# Substitutions in a minibinder against holo-acyl-carrier protein synthase

The target was holo-acyl-carrier protein synthase from Mycoplasmatota.

Target sequence: MNLGVDLVTISRFKNKNKEFIERLLSEEELVEFNKLDNEESKELFLARSWAIKEAIFKADNSYFKFNKINLIKINNEWNFKNFKISISHENDLLIAFVIKE

Starting binder: SKIIKMYKRKIRELIRLAKKYDPEAYEKFKNAKTYDELVDVFEDYLELLVPKAKETGDTPELKRIRQVANSVLWDLLDAGESFYNLFKEVIGNN

Here is the predicted structure of the unmutated complex.
């Protein structure tokens, strides 16, 4: 399957424990996450990372270790290897859609 | 509760798929004795399933097993010991 989509409720990522966060985020993403200074931005960061990585996993199941997926924002777009990634969020919902090229 | 019912449904699906298509994995899930051991079993299982699909062809059944196993692993990591206890209850029929 060369595409994946995931829809999440952003507030479900409130109060995630350290082990969950460390398995979700790459080392580089952990550095950026730890710079955040309010709970809403932390929740959004985790929800966005989860939705994109879950969508990536659905497109290619070899990417099941989410902390080995380092998402990089270039020109206001999220990037990882040969995936095209699109996200949208409104209120408490976030959707990620990916295509493996 | 709604979440407990959802967790049990996922666990039952994984158990049925593993018993049918990978009895060795089923035995490893059943015999895990701690939360940490179960996490390791799931990670090891996912490590094996990806190259197997590339070698033998990626059937709908293999795709479903990988997706369910990954989903259960993340529920285990998120809910911790409470999910582990539920998993052991469902797989042990008690």
């Amino acid at each position: 399957m060369n595409l994946g989509v995931d829809l999440v409720t952003i507030s479900r990522f409130k109060n995630k424990n350290k082990e969950f966060i460390e398995r979700l985020l790459s080392e580089e993403e952990l550095v950026e996450f730890n710079k955040l200074d309010n709970e809403e931005s932390k929740e959004l960061f985790l929800a966005r990372s989860w939705a994109i990585k879950e969508a990536i996993f659905k497109a290619d199941n070899s990417y099941f270790k989410f902390n080995k997926i380092n998402l990089i924002k270039i020109n206001n777009e999220w990037n990882f290897k040969n995936f095209k990634i699109s996200i949208s969020h409104e209120n408490d919902l976030l959707i990620a859609f990916v295509i493996k090229e | 509760s709604k979440i407990i019912k959802m967790y049990k449904r996922k666990i039952r699906e994984l158990i049925r798929l593993a018993k049918k298509y990978d009895p060795e994995a089923y035995e490893k899930f059943k015999n895990a004795k701690t939360y940490d051991e179960l996490v390791d079993v799931f990670e090891d299982y996912l490590e094996l399933l990806v190259p197997k699909a590339k070698e033998t062809g990626d059937t709908p059944e293999l795709k479903r097993i990988r997706q369910v196993a990954n989903s259960v692993l993340w529920d285990l990591l998120d809910a911790g010991e409470s999910f582990y206890n539920l998993f052991k209850e469902v797989i042990g029929n008690n």

All structures and binding effects here were computed, not measured.

## Helix 4, positions 65 and 70

Trial 1, I to Q at binder position 65: predicted binding improved over the starting design. Neither the isoleucine nor the more polar glutamine kept up any contact with the target, and elsewhere binder D78 stopped packing against target K16, so the contacts did not explain the gain. This variant became the incumbent, the best design so far and the base for further substitutions.

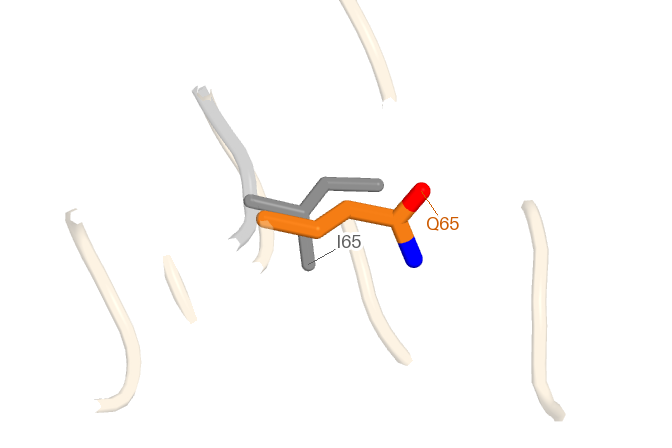
I to Q at position 65, with the old side chain gray and the new one orange; target residues, blue in close-ups, were too distant to draw. Dashes in these pictures mark polar contacts in a single prediction; the discussion ignores those that don't recur across predictions.

Trial 2 tested N to H at position 70. The predicted verdict was a gain. Asparagine had only rested against target F57. Histidine kept that contact, reached target F66 and formed a hydrogen bond to target E54. Its ring can lie against aromatic side chains while offering an NH to a carboxylate, which probably suited this mixed patch. Binder D78 also recovered its packing against target K16 and added a backbone hydrogen bond with target N17. H70 was carried forward.

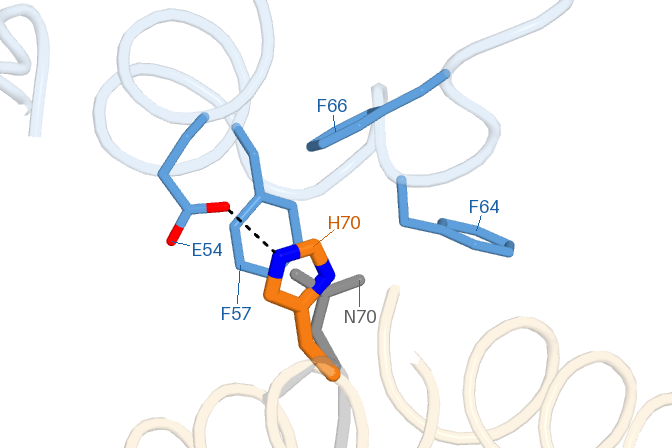
N to H at position 70, with target E54, F57, F64 and F66.

## Helices 3 and 4 against the target's aromatic residues

Trial 3 made L to N at position 46, on helix 3, and predicted affinity stayed about level with the incumbent's. Both side chains lay against target F64. Asparagine is polar but branches much as leucine does, suggesting that this contact did not demand a hydrophobic residue. The incumbent kept L46.

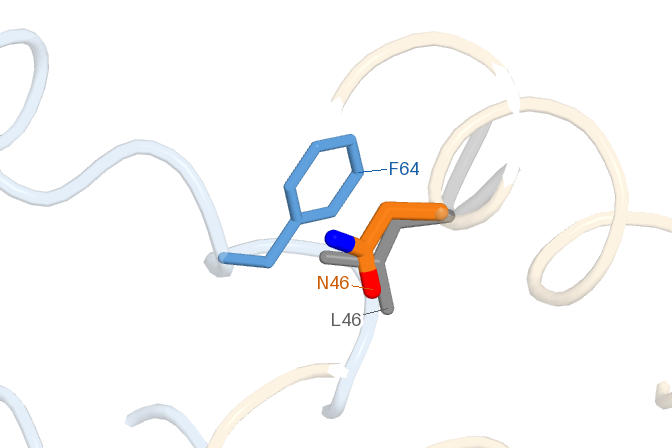
L to N at position 46, beside target F64.

In trial 4, W to Y at position 74 pushed predicted binding sharply downward. From helix 4, the tryptophan had fitted among target F20, R23, L24, W50 and F66. Tyrosine lost L24, although it gained a hydrogen bond to the R23 backbone. Binder H70 also gave up its bond to target E54, instead packing against target F64 and bonding to its backbone. The single ring probably suited this largely nonpolar pocket less well and unsettled the histidine one turn away. W74 stayed.

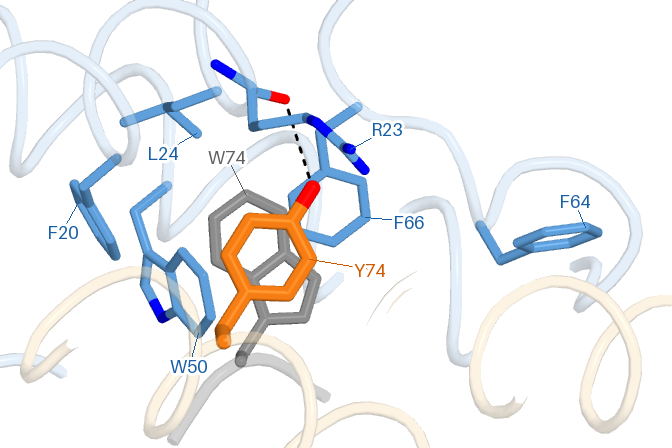
W to Y at position 74, among target F20, R23, L24, W50, F64 and F66.

Swapping L to K at position 77 in trial 5 left a much weaker predicted binder. This helix 4 leucine had leaned on target E19 and R23 and made a backbone hydrogen bond with target N17. Lysine retained only R23, and binder D78 lost its packing against target K16. One might have expected a salt bridge with E19, but none appeared. Putting a positive charge against an arginine, at the expense of nonpolar packing, was the likely problem, and the substitution was dropped.

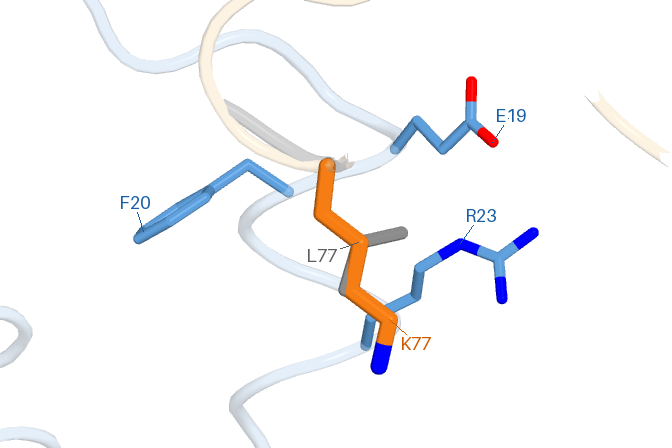
L to K at position 77, with target E19, F20 and R23.

The trial 6 variant, L to F at position 46, was predicted to keep roughly the incumbent's affinity. Phenylalanine preserved leucine's contact with target F64 and extended to target F57. The extra aromatic contact brought no clear benefit, so L46 remained.

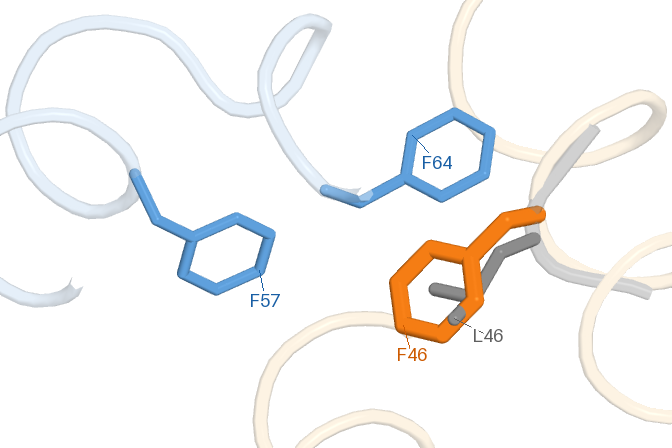
L to F at position 46, with target F57 and F64.

Trial 7, D to W at position 78 on helix 4: modelled binding deteriorated. Aspartate had packed against target K16 and F20, with a salt bridge to K16 and a backbone hydrogen bond with target N17. Tryptophan kept the packing and spread onto target R12 and F13, but lost both polar interactions. Elsewhere, binder V39 met target R23 and binder E47 packed against target K65. The added surface apparently could not repay the loss of a well-placed charge, and D78 was retained.

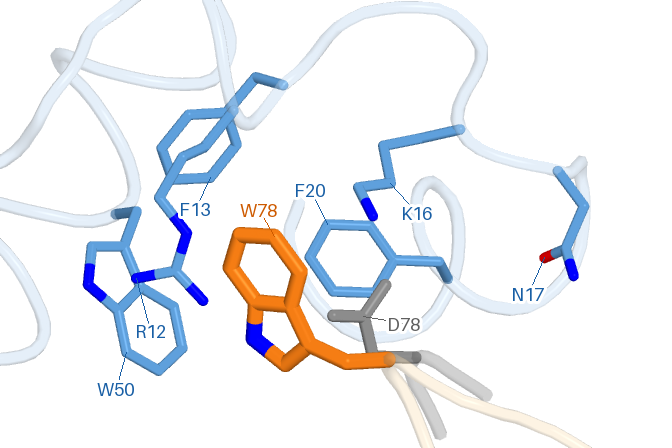
D to W at position 78, with target R12, F13, K16, N17, F20 and W50.

Trial 8 tested L to A at position 46. The computed verdict was a loss. Alanine still touched target F64, so no partner had disappeared. Since asparagine and phenylalanine were both tolerated, the likeliest reading was that this position needed more bulk than a methyl group, with some freedom in chemistry. Leucine stayed.

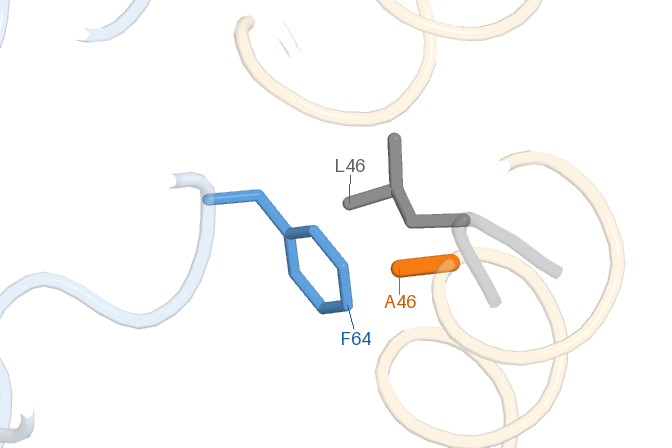
L to A at position 46, next to target F64.

## The middle of helix 4

Trial 9 combined Q to K at position 67 with W to F at position 74, and predicted affinity was greatly diminished. Binder Q67 had only grazed target F57 and N61, and lysine merely brushed F57. At position 74, phenylalanine held on to target F20, W50 and F66 but lost R23 and L24. Binder H70 again surrendered its hydrogen bond to target E54 and picked up target F64. This trial alone could not divide the blame, and neither substitution was kept.

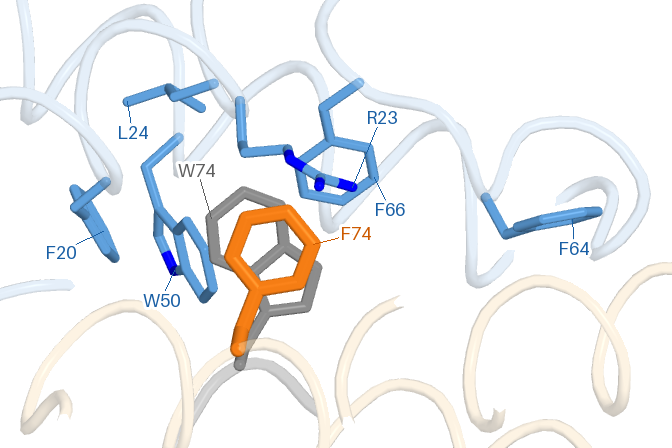
W to F at position 74 in the double variant, with target F20, R23, L24, W50, F64 and F66.

In trial 10, W to F at position 74 by itself drove predicted binding far below the incumbent's. The same contacts with target R23 and L24 disappeared, and binder H70 made the same exchange of target E54 for F64. The phenylalanine was therefore enough to cause a large loss without K67, whose own effect remained unknown. The incumbent was unchanged.

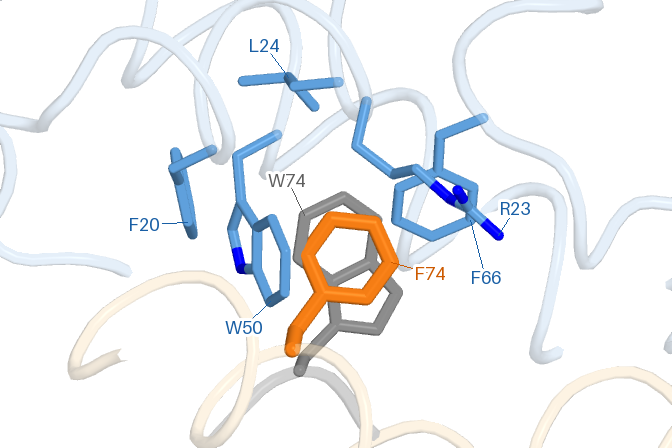
W to F at position 74, with target F20, R23, L24, W50 and F66.

Swapping H to I at position 70 in trial 11 left the binder much weaker in the prediction. Isoleucine sat against target F57 and F64, but it lost F66 and had no side-chain donor for target E54. The backbone hydrogen bond between binder D78 and target N17 went too. Despite the surrounding phenylalanines, hydrophobicity alone seemed insufficient here, and H70 stayed.

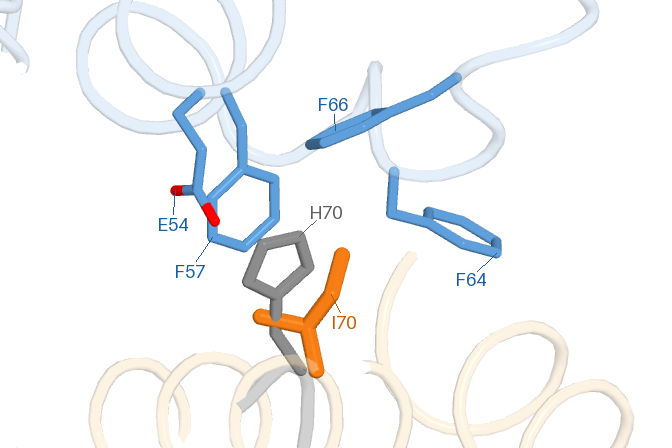
H to I at position 70, with target E54, F57, F64 and F66.

The trial 12 variant, H to E at position 70, was predicted to lose a great deal of affinity. Glutamate kept the contact with target F57, lost F66 and replaced the hydrogen bond to target E54 with a close approach of two negative charges. Repulsion probably compounded the missing interactions. Histidine, the only residue tried here that bonded to E54 or packed against F66, remained in place.

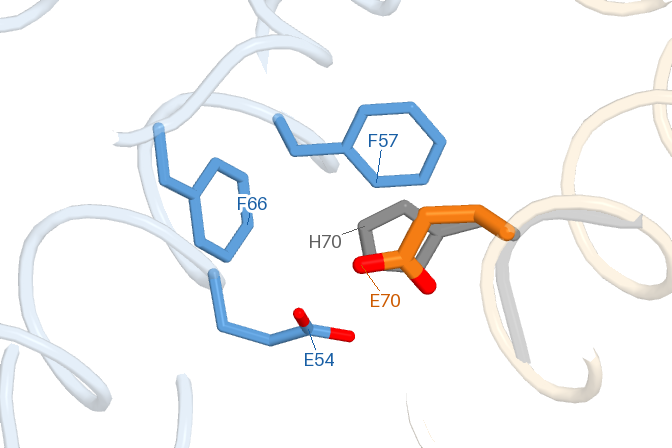
H to E at position 70, with target E54, F57 and F66.

Trial 13, W to V at position 74: predicted binding deteriorated, though less severely than with tyrosine or phenylalanine. Valine reached only target W50 and F66. Target R23 traded its salt bridge with binder E43 for one with binder D36 and touched binder V39, while E43 settled against target K65. Binder D78 lost its packing against target K16 and its backbone bond with N17.

Size alone could not explain this order, since valine was the smallest replacement. Unlike the two aromatic replacements, it preserved the bond from binder H70 to target E54, which may have limited the damage. W74 was retained.

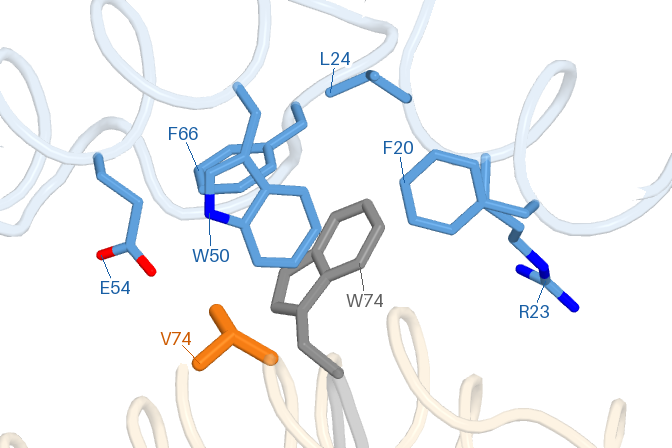
W to V at position 74, with target F20, R23, L24, W50, E54 and F66.

## The flanks of the tryptophan pocket

Trial 14 tested Q to M at position 67. The predicted verdict was a gain. Where glutamine had only skimmed target F57 and N61, methionine packed properly against F57. Its flexible, nonpolar, sulfur-containing side chain is a good partner for an aromatic ring, and that probably turned a marginal contact into a useful one. M67 joined Q65 and H70 in the incumbent.

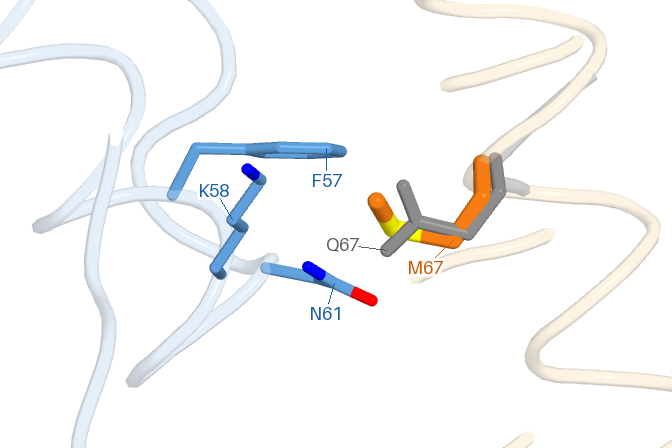
Q to M at position 67, with target F57, K58 and N61.

Trial 15 repeated L to K at position 77 on this new background, and computed affinity was diminished. Lysine again kept target R23 while losing E19 and the backbone bond with N17. Binder Y35 lost a hydrogen bond to target E19, and binder D78 its packing against target K16. Target R23 switched its salt bridge from binder E43 to D36 and met binder V39. The penalty was milder than in trial 5, but both results argued against a positive charge here. L77 stayed.

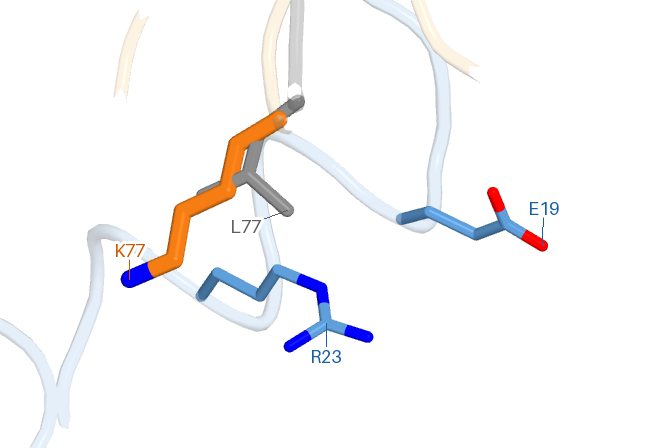
L to K at position 77, with target E19 and R23.

In trial 16, M to R at position 67 pushed expected binding downward. Arginine made only glancing contacts with target M1, F57, K58 and N61. Losing methionine's firm contact with F57 was the simplest explanation, and a positive charge near K58 may have added to it. M67 was kept.

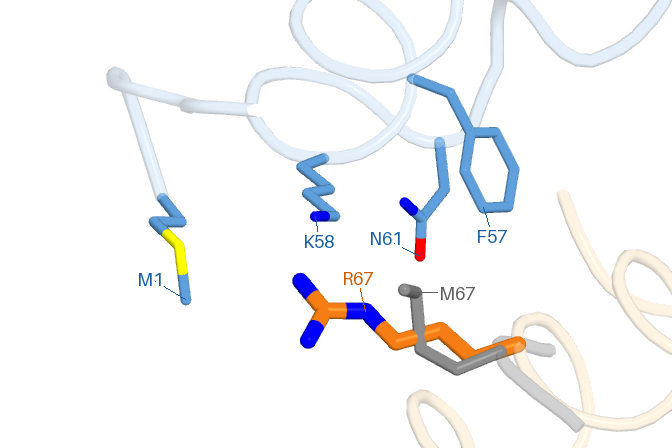
M to R at position 67, with target M1, F57, K58 and N61.

Swapping in both E to Y at position 43 and L to I at position 77, in trial 17, left a stronger predicted binder. On helix 3, position 43 gave up its salt bridge with target R23, and the tyrosine lay against target F64 and K65. On helix 4, isoleucine kept target E19 and R23 and added F20, though the backbone bond with N17 was lost. Both substitutions thus exchanged a polar interaction for packing against an aromatic residue. Neither was tested alone, so the credit belonged to the pair, and both were carried forward.

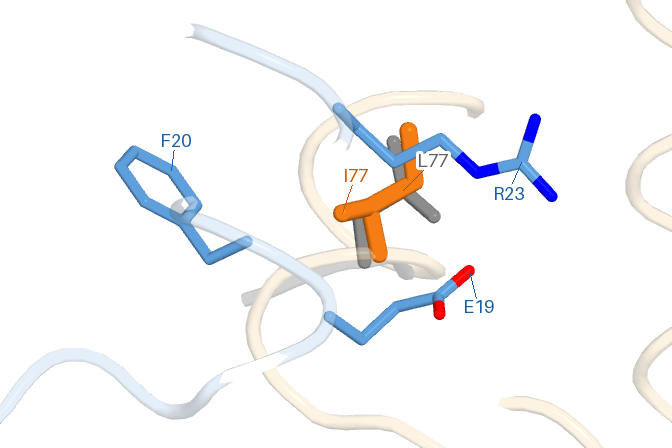
L to I at position 77, with target E19, F20 and R23.

## The interface as a whole

The trial 17 variant was the best overall, with a confidently modelled interface and far better predicted binding than the start. It carried E to Y at position 43, I to Q at 65, Q to M at 67, N to H at 70 and L to I at 77.

Final binder: SKIIKMYKRKIRELIRLAKKYDPEAYEKFKNAKTYDELVDVFYDYLELLVPKAKETGDTPELKRQRMVAHSVLWDLIDAGESFYNLFKEVIGNN

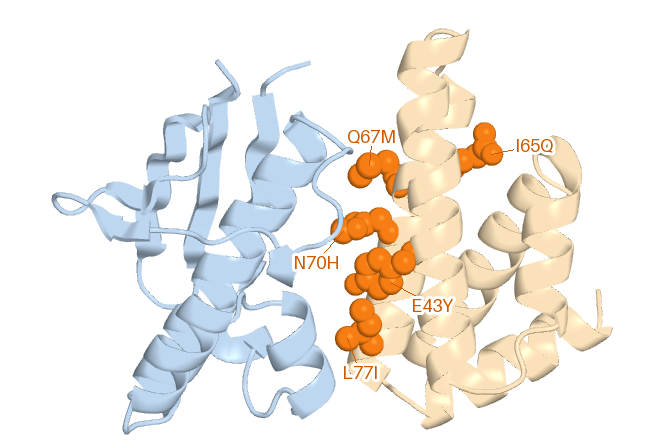
The final complex, with the target pale blue, the binder pale orange and the side chains that differ from the start as orange spheres.

The predictions favored an interface built around binder helix 4. Tryptophan at 74 filled the pocket formed by target F20, R23, L24, W50 and F66, while histidine at 70 combined aromatic packing with a hydrogen bond to target E54. Around them, the preferred residues were methionine at 67 against target F57, a branched nonpolar side chain at 77, and aspartate at 78 paired with target K16. Glutamine at 65 was favored for reasons the contacts did not reveal.

On helix 3, position 46 accepted leucine, asparagine or phenylalanine against target F64, and tyrosine at 43 was favored in company with I77. The remaining contacts were not tested by substitution: binder Y35 with target E19, binder E47 with target F64 and K65, binder V50 with target N61, S62 and F64, and binder R66 with target N61.

The predictions disfavored shrinking W74, putting isoleucine or glutamate at 70, lysine at 77 or arginine at 67, cutting position 46 down to alanine, and trading the salt bridge at 78 for tryptophan's bulk.